Nanobody variants against a RapZ C-terminal domain-containing protein

Target, a RapZ C-terminal domain-containing protein from Bacteroidota: MHSKDTIESKNNLVVRIFSFSYKKGIPSDESGNGGGYIFDCRSTHNPGRYEPYKQLTGLDQPVIDFLENDGEILIFLEHVFALADVHVSRYMERGFTSLMFSFGCTGGQHRSVYSAQHLAEHLHKKFGIAVILEHREQGIRQTFAAQY

Starting nanobody: EVQLVESGGGVVQPGGSLRLSCAASGFTVSKDIMYWYRQAAGIERELIASIVEDGNTGYVDSVKGRFTISRDNSENTMYLQMNSLRAEDTGLYYCAKRNKQIDRDLGSLRIGLYWGQGTLVTVSS

Here is the predicted structure of the unmutated complex.
């Protein structure tokens, strides 16, 4: 018995997103599935060159304001979001269960944290999928639960 | 209720000094990250100084060596000592504190700011 109209797609995709420091190394994929992306944010303007930002993170509003007013990381993330959208969409269609994105900068503190946070929020809002976000240098883990 | 009340602004001649105060209530100044911003007419607010939980400070180059951020934990007050003032230091000065919240629906960490109302500093020749 076949009915294309009655087949319900089941989606167990969990996206794992990391911010990391190149001084400490690229996160390993604990799922064992591989795949995904490692993005080097060091090509964008570094707020850490300026004293008031040195002890803040990409979660702090002054750093967010700096990055958004500067704009380089926003252009970078436009392209990252385009790649991520296509990849997540295809993985959902194929029934894959694991996908990993990592963002690095030298300290793992400003640009990588901003980028990882915004991708996590974007993918969860757009696709309703489970997202596990880890800011490695800050020791912060956030879970975005899958939506029905 | 978090409140931040700035005081100490005024009119001063170039080369003069002012000390701004930020009286805090609803939180402990030593257990949070706090900031001084300024806003000149027609310009976006500019972060000029920060002090973090452990007491470390940071300054933008335009004020470094002239301005000093500090706090008095017994008075729950943050200060900005401004020396060798210049005409370009004229503006509205705000204190701010980090606002860390968790959005329960998303499990997301949100970090914004609580702001004071500002105190005006005018450096006029």
């Amino acid at each position: 018995m076949h009915s294309k109209d009655t087949i319900e797609s089941k989606n167990n995709l969990v996206v794992r997103i990391f911010s990391f420091s190149y001084k400490k190394g690229i996160p390993s994929d604990e799922s064992g599935n591989g795949g995904g992306y490692i993005f080097d944010c060091r090509s964008t303007h570094n707020p850490g060159r300026y004293e008031p930002y040195k002890q803040l993170t990409g979660l702090d509003q002054p750093v967010i304001d700096f990055l958004e007013n500067d704009g380089e990381i926003l252009i970078f993330l436009e392209h990252v979001f385009a790649l991520a959208d296509v990849h997540v969409s295809r993985y959902m269609e194929r029934g894959f269960t694991s996908l990993m994105f990592s963002f690095g900068c030298t300290g793992g503190q400003h640009r990588s944290v901003y980028s990882a946070q915004h991708l996590a929020e974007h993918l969860h809002k757009k696709f309703g999928i489970a997202v596990i976000l880890e800011h490695r240098e800050q020791g912060i883990r956030q879970t975005f639960a899958a939506q029905y | 209720e978090v409140q931040l009340v700035e005081s100490g602004g005024g009119v001063v001649q170039p080369g003069g000094s002012l000390r701004l105060s930020c009286a805090a209530s609803g939180f402990t100044v030593s257990k949070d990250i706090m900031y001084w911003y300024r806003q000149a007419a027609g310009i976006e607010r500019e972060l000029i100084a920060s002090i973090v939980e452990d007491g470390n400070t940071g300054y933008v180059d335009s004020v470094k060596g002239r301005f000093t951020i500090s706090r008095d934990n017994s008075e729950n007050t943050m200060y900005l000592q401004m020396n060798s003032l210049r005409a370009e230091d004229t503006g509205l000065y705000y204190c701010a504190k980090r606002n860390k919240q968790i959005d329960r629906d998303l499990g997301s960490l949100r970090i914004g700011l609580y702001w004071g109302q500002g105190t005006l500093v005018t450096v006029s020749s």

All structures and effects on binding described here were computed by a prediction model, and none was measured in a laboratory.

1. Tyr59Phe/Ser108Thr/Leu113Phe came out behind in the prediction against the starting nanobody, which remained the reference, meaning the best design so far. Originally, binder Ser108 in CDR3 hydrogen-bonded to target Glu121 and lay against Phe144, while binder Leu113 rested on target Gln61. Binder Tyr59 in CDR2 bonded to target Glu51 through its backbone, which phenylalanine could also do in principle. The candidate could not be placed reliably, so the cause stayed unclear.

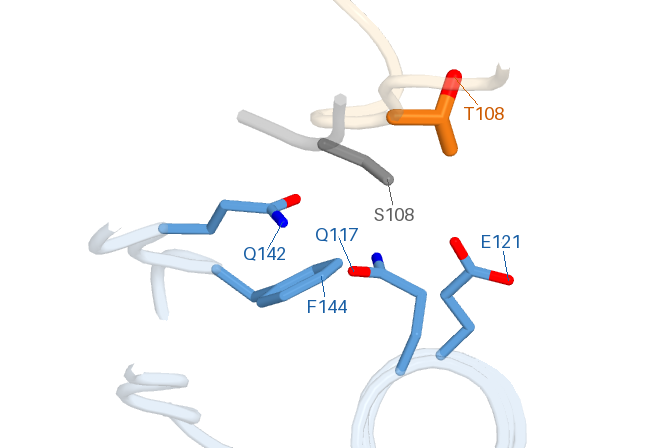
Ser108Thr overlaid on the reference pose, with the old side chain gray, the new one orange, and target Gln117, Glu121, Gln142 and Phe144 blue. Here and below, any dashes link polar atoms that lie close in one sampled model; the discussion ignores those that don't recur across predictions.

2. With Tyr35Ala/Asn56Ser/Leu113Glu, predicted binding was weaker. Binder Tyr35 in CDR1 had covered target Leu56 and Pro62, whereas binder Asn56 in CDR2 had only grazed target Gln55. No dependable complex emerged, but removing an aromatic ring from a nonpolar patch was a plausible cost, as was putting a charge where binder Leu113 had met target Gln61.

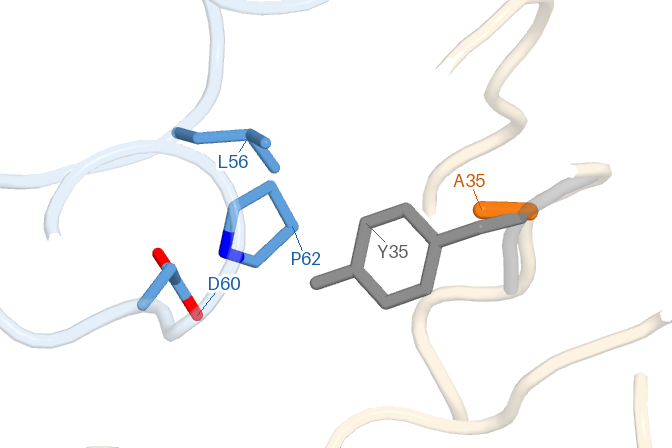
Tyr35Ala overlaid on the reference pose, beside target Leu56, Asp60 and Pro62.

3. Ile33Glu/Ser50Lys/Asp54Glu was predicted to be damaging. Binder Ile33 in CDR1 had sat against target Leu56. In CDR2, Ser50 had hydrogen-bonded to the backbone of target Pro52, and Asp54 had brushed target Gln55. The new arrangement was uncertain, though glutamate is a poor partner for leucine, and lysine may have been too long for the serine's space.

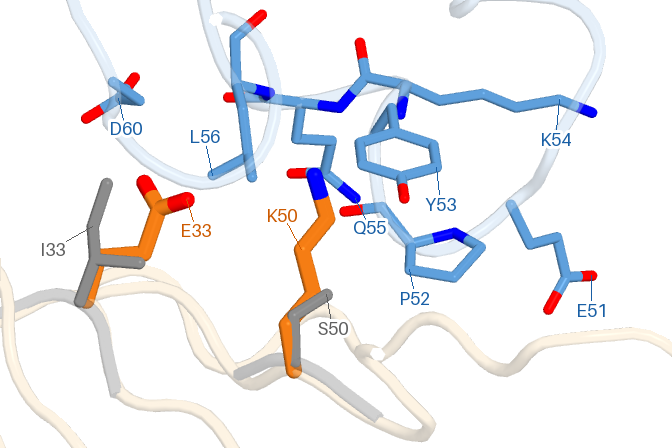
Ile33Glu/Ser50Lys overlaid on the reference pose, with target Glu51 through Leu56 and Asp60.

4. Asn56His/Gly107Leu/Leu109Trp made the modelled interaction weaker. Binder Leu109 in CDR3 had leaned on Ile140 and made a backbone hydrogen bond to Gln142, both in a target strand. Binder Gly107 had skimmed target Gln142 and Thr143, and Asn56 had been similarly peripheral. Two larger side chains may have crowded the strand, but the model offered no trustworthy placement to confirm this.

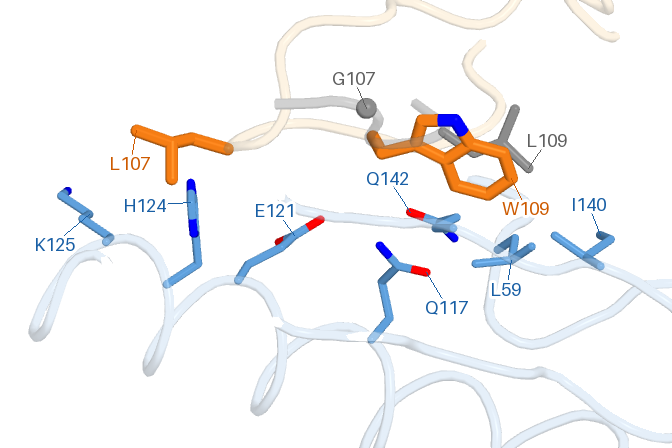
Gly107Leu/Leu109Trp near target Leu59, Glu121, Ile140 and Gln142.

5. Tyr35Trp/Asn56His/Arg98Tyr came out behind in the prediction. Binder Arg98 in CDR3 had formed a salt bridge with target Asp60, which neutral tyrosine cannot reproduce. Tryptophan also needed more room than binder Tyr35 had occupied over target Leu56 and Pro62. Either could have mattered, and the candidate's position on the target was unresolved.

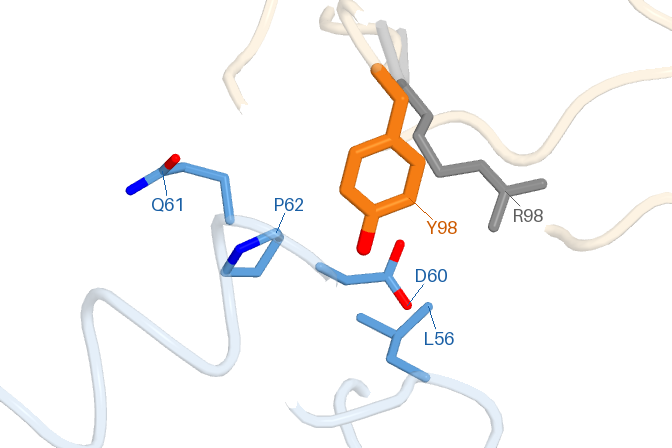
Arg98Tyr overlaid on the reference pose, with target Leu56, Asp60, Gln61 and Pro62.

6. With Tyr59His/Leu106Thr/Ser108Arg, predicted binding was much stronger, and this candidate became the reference. Binder His59 kept the backbone hydrogen bond to target Glu51. In CDR3, Leu106 had lain against target Phe144, whereas Thr106 just reached target Thr143. Binder Arg108 stayed against Phe144 but lacked the serine's hydrogen bond to target Glu121. A smaller, more polar residue may have suited position 106, but the contacts did not explain so large a gain.

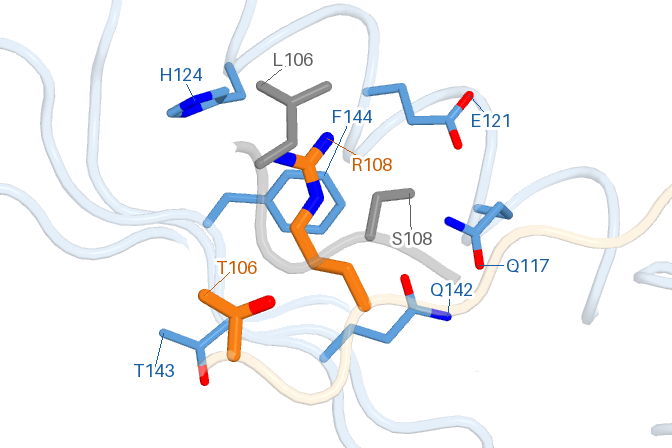
Leu106Thr/Ser108Arg near target Glu121, His124, Thr143 and Phe144.

7. Ile33Arg/His59Ala/Thr106Ser was predicted to be severely damaging. The model found no convincing way to seat this candidate. Binder His59 had bonded through its backbone and Thr106 had made only a glancing contact, so suspicion fell on replacing Ile33 with a long, charged residue beside target Leu56. That would fit candidate 3, although neither isolated the edit.

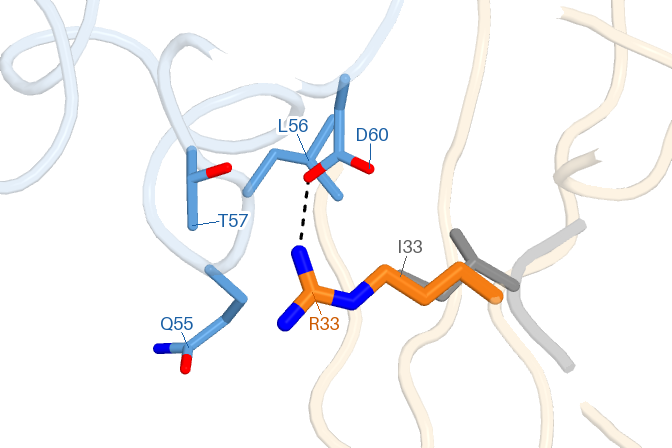
Ile33Arg beside target Gln55, Leu56, Thr57 and Asp60.

8. Val52Tyr/Gly107Asp/Arg108Tyr came out far ahead in the prediction, and all three edits passed into the reference. Binder Val52 in CDR2 had simply rested on target Gln55. Tyrosine there also reached target Leu56 and hydrogen-bonded to the target backbone along Glu51 to Gln55. Binder Asp107 lightly touched target Glu121 and Lys125, and Tyr108 lay on the target helix at His118 and Glu121, where arginine had met Phe144. New hydrogen bonds also linked binder Leu109, Arg110 and Ile111 to target Glu121, Gln61 and Leu59, respectively. The gain could have come from CDR2, a resettled CDR3, or both.

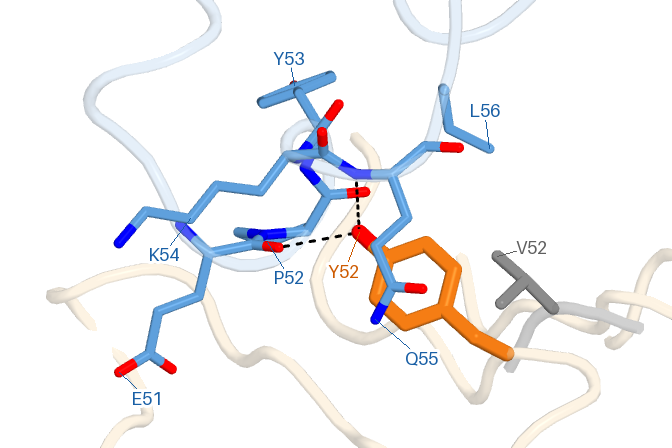
Val52Tyr with the target stretch from Glu51 to Leu56.

9. Tyr52Val/Asp107Gly/Ile111Phe made the modelled interaction stronger, giving a new reference that retained His59, Thr106 and Tyr108. Binder Phe111 in CDR3 kept the isoleucine's backbone pairing with target Leu59 and Gln61, and extended its packing from Leu59 to Asp60. Binder Val52 gave up the tyrosine's hydrogen bonds, so these were evidently dispensable here, and Gly107 grazed target Gln142 and Phe144. Binder Tyr108 gained contact with target His124 and Phe144, and Asn56 with target Gln55, while the recently gained bonds from Leu109 and Arg110 disappeared. The broader ring at 111 may have helped, but its effect could not be separated from the two reversions.

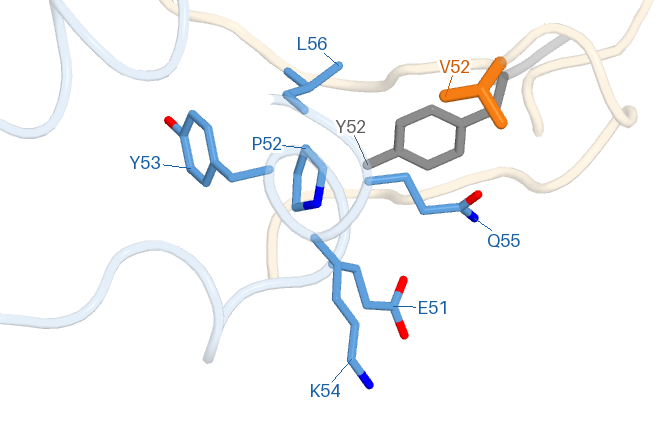
Tyr52Val with target Glu51, Pro52, Tyr53, Lys54, Gln55 and Leu56.

10. For Asp54Leu/Arg98Lys/Arg110Ile, predicted binding was much weaker. Binder Arg110 in CDR3 had hydrogen-bonded to target His118 and formed a salt bridge with Glu121. Neither Ile110 nor Leu54 held a consistent contact, and binder Leu109 lost its backbone bond to target Gln142. Since binder Lys98 preserved the bridge to target Asp60, the likelier problem was losing a long polar side chain that could reach the helix.

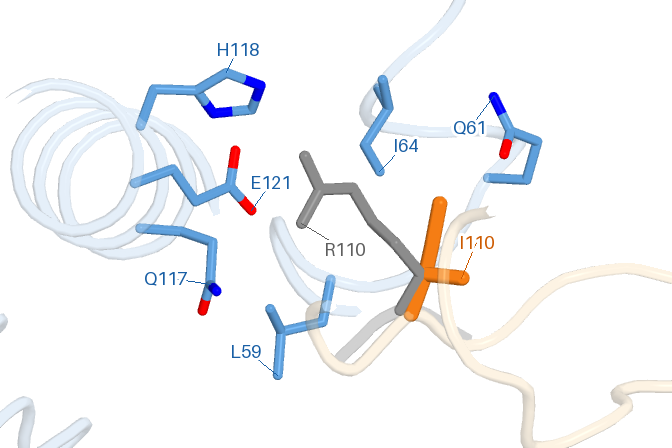
Arg110Ile among target Leu59, Gln61, Ile64, His118 and Glu121.

11. Gly58Ser/His59Tyr/Tyr108Thr came out behind in the prediction. Binder Tyr108 had nestled against target Glu121, His124 and Phe144, hydrogen-bonding to His124 and the Glu121 backbone. Threonine kept only the packing against Glu121. In CDR2, Tyr59 retained its backbone bond, and Ser58 met target Glu51 and bonded to Gln55, where glycine had hardly engaged. However, binder Ser50 lost its hold on target Pro52, and Asn56 left target Gln55. The losses in the two loops apparently outweighed the new contacts.

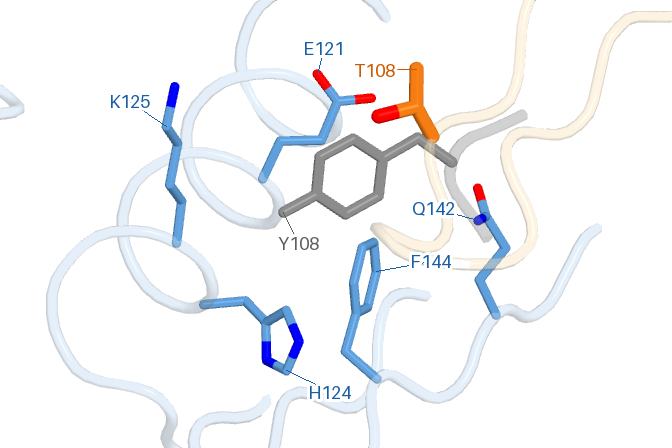
Tyr108Thr near target Glu121, His124, Lys125, Gln142 and Phe144.

12. Gly58Lys/Tyr108Thr/Arg110Asn was predicted to be strongly damaging. It shortened binder Tyr108 and Arg110, which had both engaged the target helix around Glu121, and put a long side chain where binder Gly58 had skirted target Glu51 and Pro52. Lost reach and crowding were both reasonable explanations, but the complex was too uncertain to show new contacts.

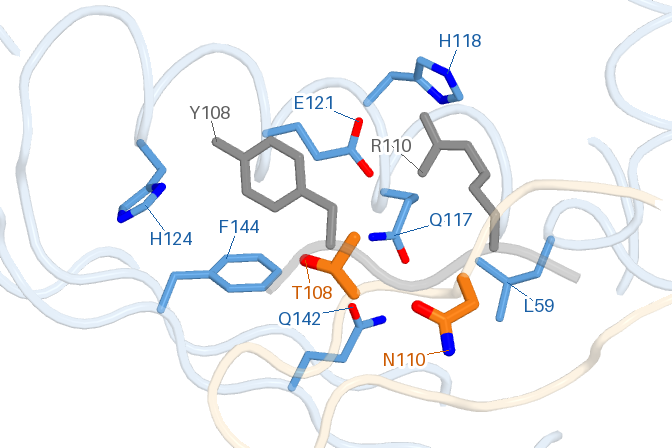
Tyr108Thr/Arg110Asn overlaid on the reference pose, with target His118, Glu121, His124 and Phe144.

13. With Asn56Ser/His59Tyr/Tyr108Glu, the modelled interaction got much weaker. Binder Glu108 still lay against target Glu121 and Phe144, but it lacked the tyrosine's hydrogen bonds and brought its negative charge close to that of Glu121. Binder Arg110 also lost its salt bridge to that residue. Repulsion seemed the likeliest cause, since binder Ser56 merely loosened the contact with target Gln55 and Tyr59 kept its backbone bond.

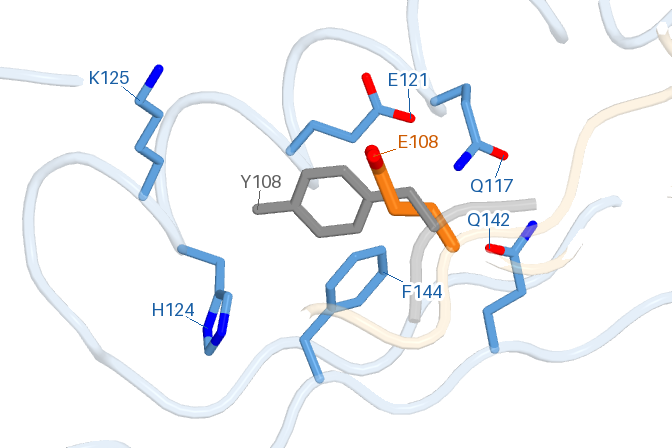
Tyr108Glu near target Gln117, Glu121, His124 and Phe144.

14. Tyr108His/Leu109Tyr/Leu113Met fell far behind in the prediction. Binder His108 made no lasting contact. Binder Tyr109 spread over target Gln117, Glu121, Gln142 and Phe144, without the leucine's contact with Ile140 or its backbone bond to Gln142. Binder Met113 reached target Gln61 but no longer Pro62. Nearby, binder Arg110 traded its salt bridge for contact with target Ile64, and Phe111 lost its backbone pairing with target Gln61. The bulkier residue at 109 may have displaced the loop, consistent with candidate 4.

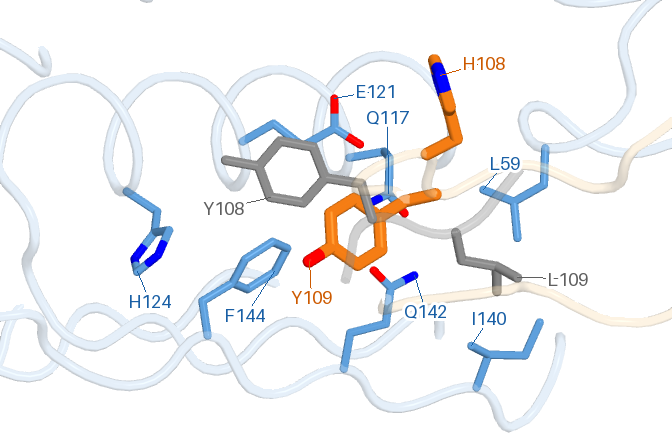
Tyr108His/Leu109Tyr among target Gln117, Glu121, Ile140, Gln142 and Phe144.

15. His59Tyr/Tyr108Ser/Phe111Tyr was predicted to be advantageous and became the reference. Binder Ser108 gave up target His124 but hydrogen-bonded to Gln117 and Glu121 while staying against Glu121 and Phe144. Binder Thr106 gained contact with Phe144, perhaps using room vacated by the ring. Binder Tyr59 and Tyr111 kept their predecessors' contacts. Binder Arg110 settled against target Ile64 and lost its bridge to Glu121, which suggested that this bridge was not essential. No single edit could be credited.

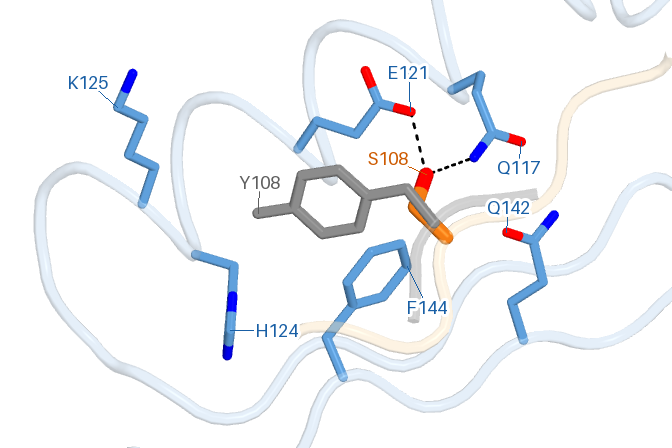
Tyr108Ser near target Gln117, Glu121, His124 and Phe144.

The best design overall was candidate 15: EVQLVESGGGVVQPGGSLRLSCAASGFTVSKDIMYWYRQAAGIERELIASIVEDGNTGYVDSVKGRFTISRDNSENTMYLQMNSLRAEDTGLYYCAKRNKQIDRDTGSLRYGLYWGQGTLVTVSS

It differed from the start only by Leu106Thr/Ile111Tyr, since the other accepted edits had been reversed or replaced. Together, these two CDR3 changes gave much stronger predicted binding, and the final interface was modelled with confidence. Neither was tested alone.

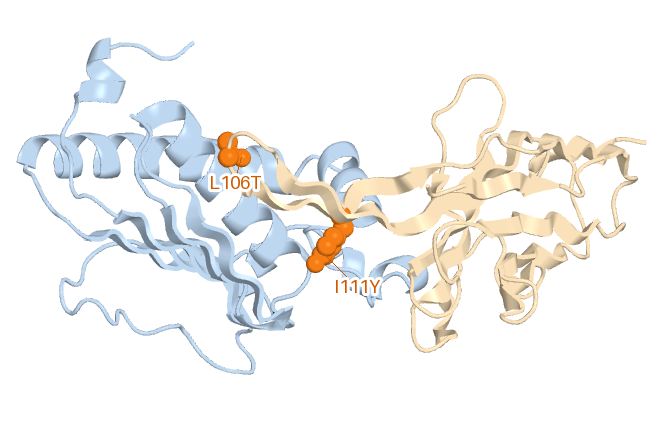
The whole final complex, with the target pale blue, the binder pale orange, and the side chains that differ from the start as orange spheres.

Along the target segment from Glu51 to Pro62, the predictions favored nonpolar packing with a few polar anchors. Binder Ile33 and Tyr35 covered target Leu56, framework Leu47 lay on target Pro52 and Tyr53, and binder Leu113 met target Gln61 and Pro62. Positive side chains at binder 64 and 98 paired with target Glu51 and Asp60, respectively. A small serine at binder 50 bonded to the target backbone, and Val52 and Asn56 sufficed against target Gln55. Binder 59 bonded through its backbone as either tyrosine or histidine.

Further along CDR3, the predictions favored threonine at 106 beside target His124 and Phe144, leucine at 109 against the target strand, arginine at 110, and an aromatic residue at 111 over target Leu59 and Asp60. Serine, arginine and tyrosine at 108 each appeared in an improved candidate, with serine in the best.

The predictions argued against charge at binder 33, an acid at 108 next to target Glu121, large aromatics at 109, and shorter replacements for Arg110. Threonine or histidine at 108, and replacements for Tyr35, also appeared only in candidates with weaker predicted binding. Because every candidate combined several edits, these preferences remain inferences.